Reshaping a minibinder against adenylate kinase

A lysine set in a glycine-rich loop is the signature residue of this site. The target is adenylate kinase from Deinococcus deserti, an enzyme that transfers phosphate between adenine nucleotides.

Target sequence: MTQTENKVVIFLGPPGAGKGTQAERLAQEQSLTKISTGDILRDHVARGTELGQQVKPILDAGHLVPDEILIALIRDKLAGMRPVRVIFDGFPRTGAQAEALDALLEDLGAPVTAVPLLEVPDQVLIDRIVERGNQAQARGEAVRSDDNEETARRRQQVYREQTQPLIDYYAGRGQLYTVNGVGSLDEVYDRILKGMQ

Starting binder, 86 residues: QVDDIAELSEDAELLFSLFAAEKDKDDGDDYLLIFRLFKENGKKKLSVYEIDDDGFYYENEDFDVDDDFDEDDFLDFVEKYLKKRQ

Predicted complex (target, then binder):
């Protein structure tokens, strides 16, 4: 009833920060559709769509999906959506993708409205990954090579290096706001909502 | 560049692949796993790589498998692998 206007949220944050959980709650409570490129890719491949047929051999070969195909998949997902009410979690990942997304959203008359950036100290995220590995070991399972402190630190460094241009892009447009991601789920959610006003 | 880590050589023969859209139960992040059984230089190999949802680290794990490793073994491997991550 109050959901007659477009709302486009780009949710940013490092792996392990709880961003997916917060994005799901935000989508449910704000009547947004969560856009997951992984789900869209898998669905198109499983259904054998024209786009799925194009992307399957790319993924089988271990290649990155070209931005043009990702934008086409997103355009297909948004087609007929009126109003456009979405949250992007995991896309865009680069400045070029952010520009291409902006062009798509401009065509739809639904520009980005908010870009919350979830901030969590690296050590908090590293501790969570190490604990996951410890739990696998306690179950008598092999610990994955990436569930250790050194690998976890490298992942956070890669995130920061790859995401900084994206942060700069949205900050330069006045759309980005930072959210302290440490706290209970309710506390963090309230901070996300407060920044969206 | 992440695609160098997961790239199959031009000589590799893909036998089976399976795509699994997953959600991390600890943080709720979405990701896509690609499982591949392939032959390279006459030997069967299995790889799993991840397309992460935030532009983060691609993980490419390689596993040596027996020459008689078949589609049923592949599906069993996928099921066990996914349970470990849940």
């Amino acid at each position: 009833m109050t959901q007659t206007e477009n709302k486009v949220v780009i949710f940013l944050g490092p792996p392990g920060a709880g961003k997916g959980t917060q994005a799901e709650r935000l989508a449910q409570e704000q009547s947004l559709t969560k856009i997951s490129t992984g789900d869209i890719l898998r669905d198109h491949v499983a259904r054998g769509t024209e786009l799925g047929q194009q992307v399957k051999p790319i993924l089988d070969a271990g290649h990155l999906v070209p931005d043009e195909i990702l934008i086409a998949l997103i355009r297909d997902k948004l087609a007929g959506m009126r109003p456009v009410r979405v949250i992007f979690d995991g896309f865009p990942r680069t400045g070029a993708q952010a520009e291409a997304l902006d062009a798509l959203l401009e065509d739809l008359g639904a520009p980005v409205t908010a870009v919350p950036l979830l901030e969590v100290p690296d050590q908090v995220l590293i501790d969570r990954i190490v604990e996951r590995g410890n739990q696998a070991q306690a179950r008598g399972e092999a610990v994955r090579s990436d569930d250790n402190e050194e690998t976890a630190r490298r992942r956070q460094q890669v995130y920061r290096e790859q995401t900084q241009p994206l942060i700069d892009y949205y900050a330069g447009r006045g759309q980005l706001y930072t959210v302290n991601g440490v706290g209970s789920l309710d506390e963090v959610y309230d901070r996300i909502l407060k920044g969206m006003q | 560049q992440v695609d160098d880590i997961a790239e199959l050589s031009e000589d590799a023969e893909l036998l089976f692949s399976l795509f699994a859209a997953e959600k991390d139960k600890d943080d709720g992040d979405d990701y896509l796993l690609i499982f591949r059984l392939f032959k390279e230089n006459g030997k069967k190999k299995l790889s799993v790589y991840e397309i992460d949802d935030d532009g983060f680290y691609y993980e490419n794990e390689d596993f040596d498998v027996d020459d008689d490793f078949d589609e049923d073994d592949f599906l069993d491997f996928v099921e066990k692998y996914l349970k470990k991550r849940q």

That lysine is target K19. The binder begins with its strands and loops spread across the site, touching the target's glycine-rich loop, the stretch from K56 to L64, and charged residues such as K34 and R132. All structures and effects on binding here are computed, and none has been tested by experiment. Each mutant is built on the best design so far, called the reference, and compared with it.

The first mutant carries two loop replacements, D to Y at position 26 and D to Y at position 54. Binder D26 only grazes target R132, and binder D54 hardly reaches target G90 and R93. Predicted binding is improved, and this mutant becomes the reference. Y26 lies against target R132 and hydrogen bonds to R139. Y54 packs on target G13, K19 and Y159 and hydrogen bonds to the G13 backbone. Tyrosine probably suits both spots by offering a broad ring and a polar tip where aspartate falls short, though neither replacement is tested alone.

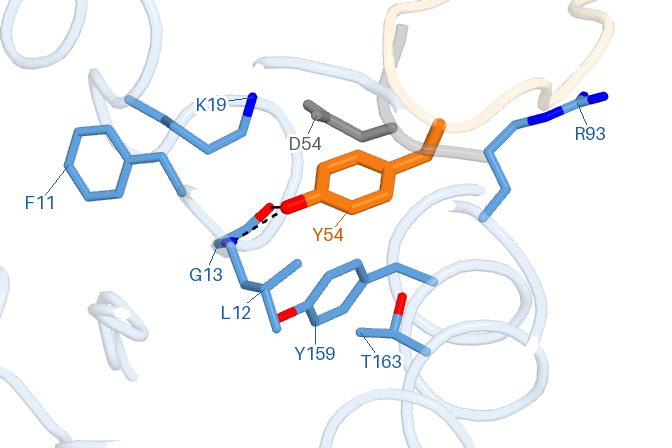
D to Y at position 54 near target G13, K19 and Y159, with the old side chain gray, the new one orange and target residues blue. Throughout, dashed lines are the polar contacts of just the one model drawn; the text counts only contacts that most of the models share.

Next come E to F at position 50 and R to E at position 85. Binder E50, on the third strand, forms a salt bridge with target R144 while sitting near D146. Binder R85, in the helix, lies close to the like-charged R144. The pair is computed to be unfavorable. Neither new residue holds a target contact, and binder Y54 loses its hold on target G13. The broken salt bridge is a plausible cost, and reversing the charge at 85 creates no substitute.

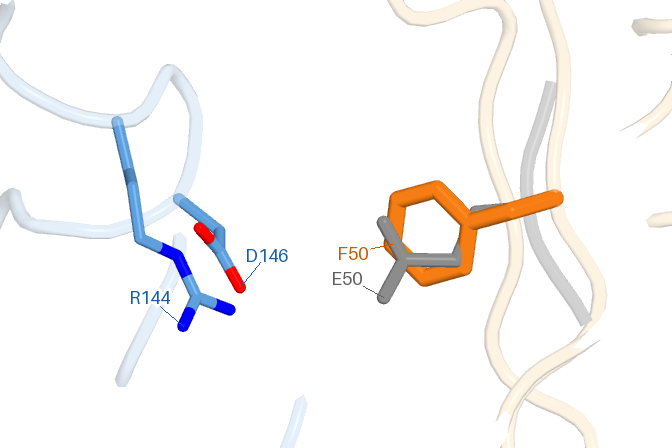
E to F at position 50, beside target R144 and D146.

Another mutant combines V to F at position 2 with Y to M at position 57. Binder V2 has no lasting contact, while Y57, on the fourth strand, packs on target L64 and hydrogen bonds to the backbone of H63 and L64. This one outperforms the reference in silico and takes its place. F2 packs on target R154, M57 rests on H63 and L64, and binder I51 now reaches L64 too. Added nonpolar packing may outweigh the lost hydrogen bonds, but the credit cannot be divided between the replacements.

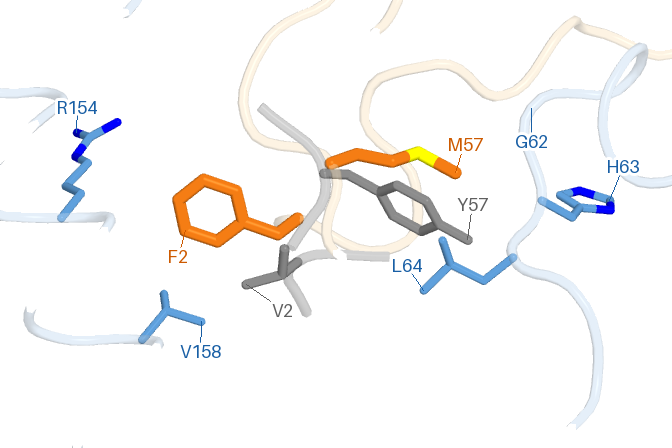
Y to M at position 57 and V to F at position 2, with target H63, L64 and R154.

Two strand glycines change together, G to Q at position 28 and G to W at position 55. Binder G28 skims target G20, T21 and K34, and G55 skims L64 and R93. The predicted loss is large, and the reference stands. The mutant cannot be placed on the target with any confidence. Glycine fits tight spaces and allows unusual backbone angles, so either larger residue could crowd the interface or strain the fold.

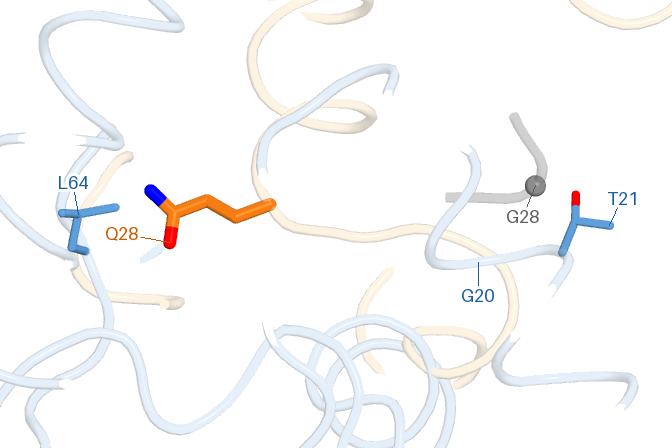
G to Q at position 28, with the mutant laid onto the earlier design's pose near target G20 and T21.

K to F at position 23 is paired with E to D at position 61. Binder K23 sits near the like-charged target K34, and E61 makes no consistent contact. The mutant ranks worse and is set aside. F23 packs on target G20 and T21, and D61 just brushes S145. Binder residues 27 to 29 rearrange their hydrogen bonds to the glycine-rich loop, and binder A21 leaves target R42. This shift may cost more than relieving the repulsion returns.

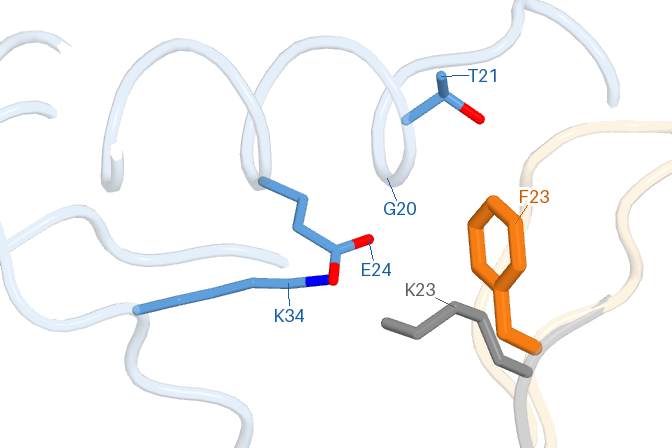
K to F at position 23, among target G20, T21, E24 and K34.

A single replacement follows, R to Y at position 85, where the binder's arginine packs against target R144 despite their shared charge. Predicted binding is essentially unchanged, so the reference is kept. Y85 packs on target A142 and R144. Since removing the repulsion makes so little difference, this position probably contributes little.

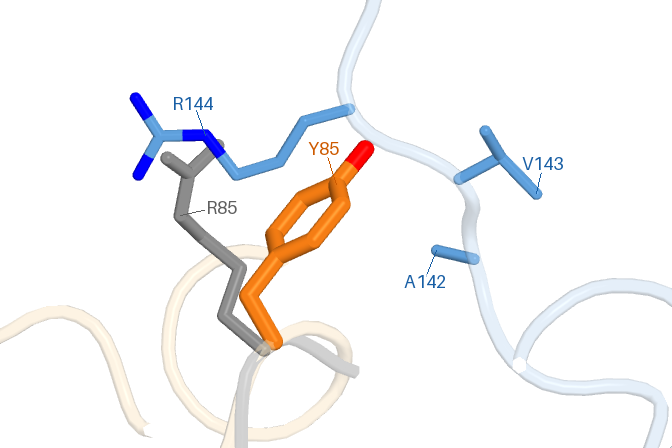
R to Y at position 85, next to target A142 and R144.

Now consider L to Q at position 8. Binder L8 lies in a loop and shares a backbone-to-backbone hydrogen bond with target A61. The mutant ranks far worse and is dropped. Q8 keeps only a faint touch on A61. Glutamine has the same backbone groups, so leucine may help indirectly by holding the loop in place, although the contacts alone do not explain so large an effect.

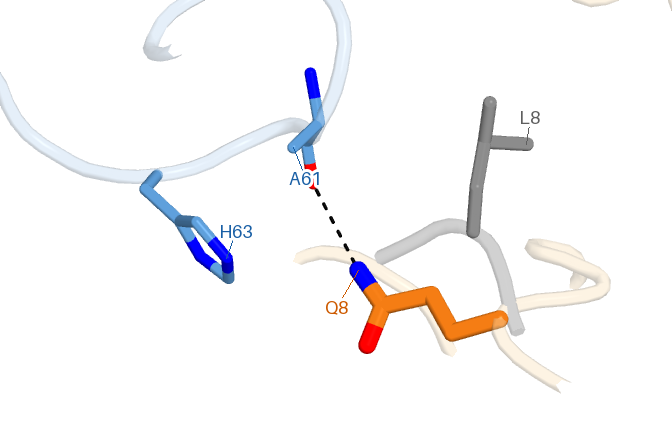
L to Q at position 8, with the old binder laid onto the new pose near target A61 and H63.

On the third strand, the next replacement is Y to V at position 49. Binder Y49 hydrogen bonds to the backbone of target L59 and packs on G62. Predicted binding is reduced, and the tyrosine stays. V49 has no stable contact, and new packing by binder I34 and M57 does not compensate. Valine seems too short to span the gap, and it has no hydroxyl to offer the target backbone.

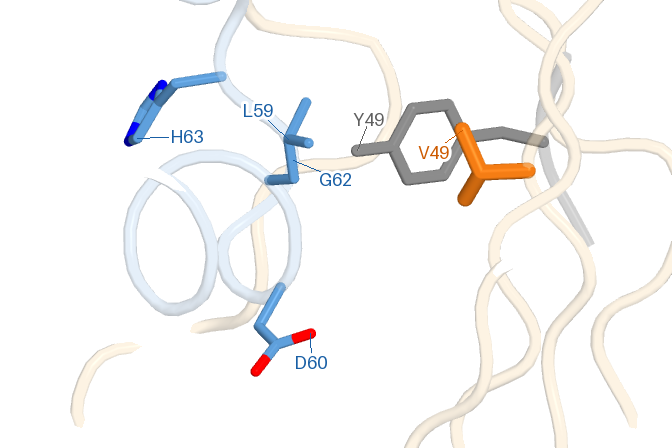
Y to V at position 49, facing target L59 and G62.

L to P at position 8 comes with D to E at position 53. Binder L8 has its backbone bond to target A61. Binder D53 forms a salt bridge with target K19, packs on G90 and lies near the like-charged D89. The combination underperforms badly in silico and is discarded. E53 keeps those contacts and adds a backbone hydrogen bond to target R93, whereas P8 loses touch with the target and binder E7 leaves target H63. Suspicion falls on proline, which restricts the backbone and lacks an amide hydrogen, though the longer acid is not cleared.

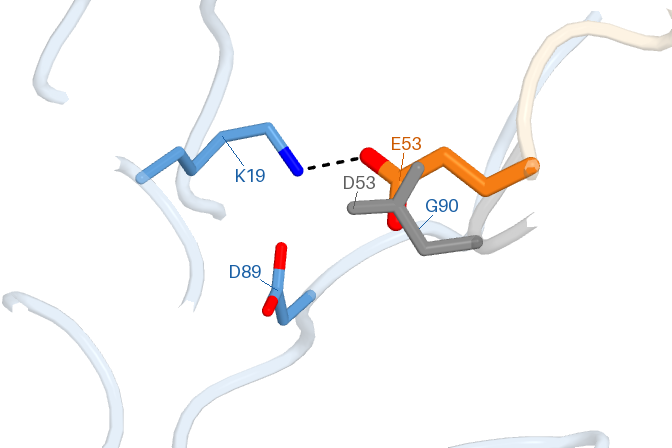
D to E at position 53, with target K19, D89 and G90.

Y to V at position 49 returns alongside D to S at position 30. Binder Y49 touches target L59 and G62, and binder D30, on the second strand, forms a salt bridge with target K34 close to D89. The result is a large predicted loss, leaving the reference as it is. V49 again finds no partner, and S30 scarcely reaches target K34 and S36. The drop exceeds that for the valine alone, which suggests that the salt bridge is worth having even with another acid nearby.

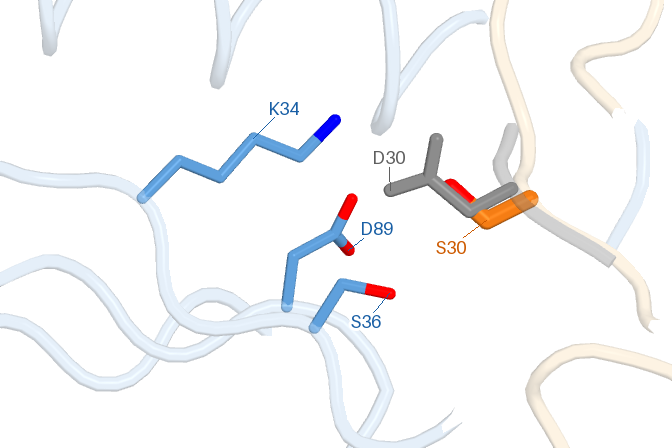
D to S at position 30, near target K34, S36 and D89.

The next mutant has V to A at position 48 and E to K at position 50. Binder V48 makes no regular target contact, and E50 pairs with target R144. It ranks worse and is not kept. A48 remains out of contact, K50 puts a positive charge beside R144, and binder Y26 loses its hydrogen bond to target R139. Turning attraction into repulsion is the likely problem, although the smaller residue at 48 could also loosen the fold.

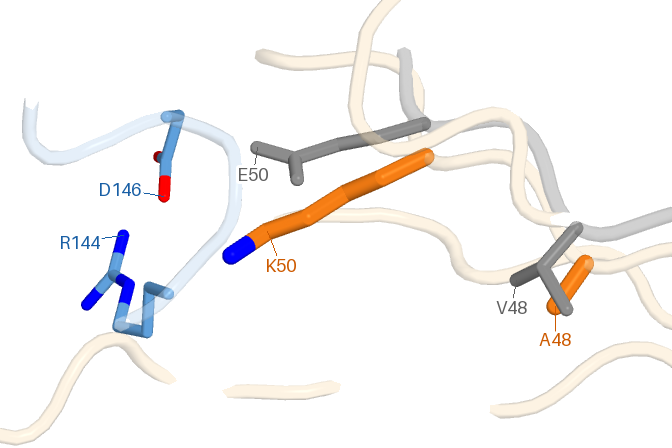
E to K at position 50 and V to A at position 48, with target R144 and D146.

E to L at position 50 then changes the binder's partner for target R144 on its own. The replacement is computed to be unfavorable, so glutamate remains. L50 makes no lasting contact. Binder D24 also loses its salt bridge to target R132, and Y26 its bond to R139. With phenylalanine, lysine and leucine all appearing in lower-ranked mutants, the simplest inference is that position 50 needs its negative charge.

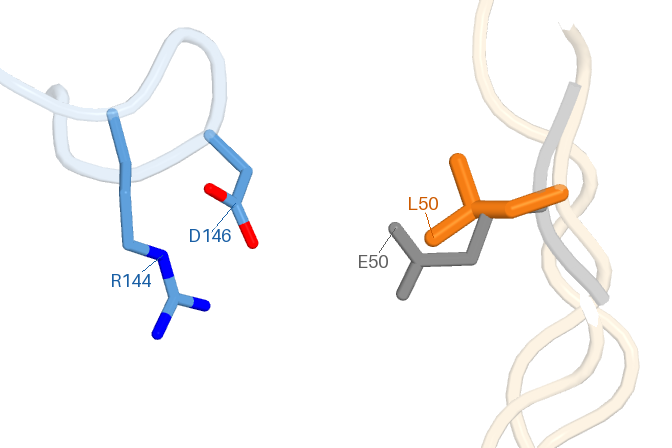
E to L at position 50, beside target R144 and D146.

D to M at position 53 is tried with E to R at position 61. Binder D53 pairs with target K19 near D89 and G90, while E61 has no settled contact. Predicted binding is sharply reduced, and neither replacement is carried forward. M53 packs on target D89 and G90 but cannot balance the lysine's charge. R61 finds no partner, and binder E50 loses its bridge to target R144. The missing salt bridges could account for the drop, but the two replacements cannot be separated.

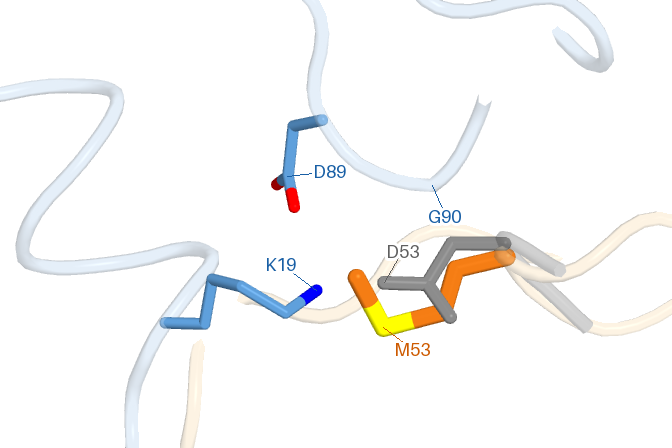
D to M at position 53, among target K19, D89 and G90.

Two strand residues change next, I to F at position 34 and F to S at position 56. Binder I34 lightly touches target L59, and F56 packs on target V158 and Q162. This mutant ranks far below the reference, which is retained. No reliable bound arrangement emerges, so there are no new contacts to read. Serine may leave a gap where the ring sat, or the bulkier F34 may disturb the fold.

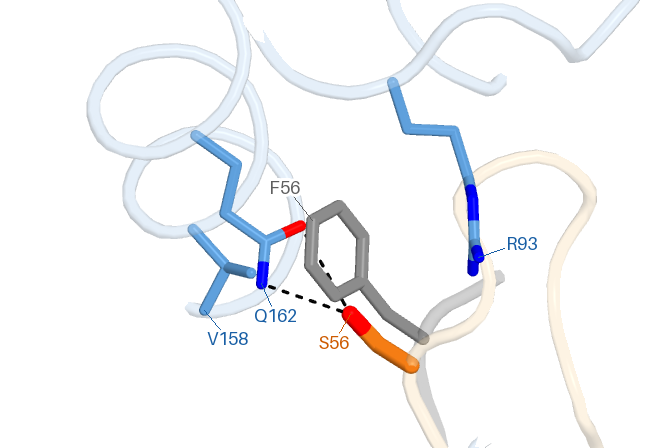
F to S at position 56, near target R93, V158 and Q162.

With L to W at position 8, attention returns to the binder residue whose backbone bonds to target A61. The mutant underperforms in silico, though less severely than the glutamine version, and leucine stays. W8 packs on target D60 and A61, but the backbone hydrogen bond is gone. All three substitutes here lose that bond, suggesting that leucine's size and nonpolar character help set the loop's geometry.

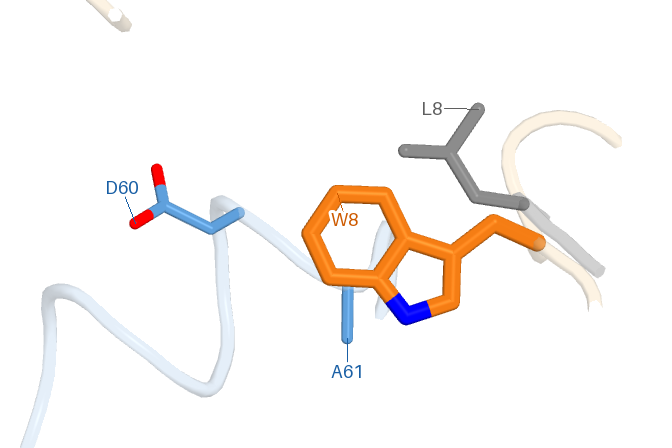
L to W at position 8, against target D60 and A61.

On the fourth strand comes E to V at position 59, where the binder's glutamate packs on target S145. This is a predicted gain, and the mutant becomes the reference. V59 has no steady contact of its own, while neighboring binder Y58 gains a hydrogen bond to target R155. That bond also appears in the lower-ranked mutant with only V49, so it may not be the whole explanation. Valine favors strands, and it removes an acid from the vicinity of target D146; either could help.

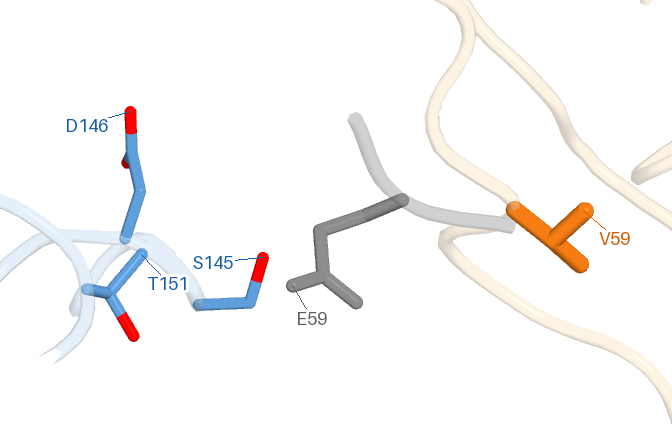
E to V at position 59, near target S145, D146 and T151.

This design is the best overall and ranks far better than the start, with a confidently modeled interface. It carries five replacements: F2, Y26, Y54, M57 and V59.

Final binder: QFDDIAELSEDAELLFSLFAAEKDKYDGDDYLLIFRLFKENGKKKLSVYEIDDYGFMYVNEDFDVDDDFDEDDFLDFVEKYLKKRQ

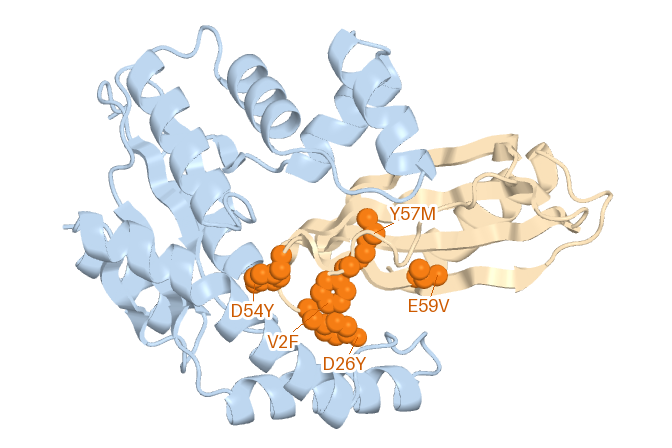
The whole final complex, with the target pale blue, the binder pale orange and side chains that differ from the start as orange spheres.

For this target, the predictions favor acidic binder residues facing its positive charges: D30 at target K34, E50 at R144 and, less certainly, D53 at K19. They favor tyrosines that both pack and hydrogen bond, with Y49 at target L59 and G62, Y54 at the glycine-rich loop, and Y26 at R132 and R139. Nonpolar side chains suit position 8, where leucine does best beside target A61, and apparently also 56 against V158 and 57 against H63 and L64. Position 59 prefers valine to glutamate. The case for F2 is weaker, since its contact with target R154 does not persist in the final model.

The predictions argue against giving up those salt bridges, shortening Y49, replacing L8 or enlarging the glycines at 28 and 55 together. They also give little reason to remove a like-charge neighbor for its own sake, or to add a bulky ring at the expense of an existing backbone hydrogen bond.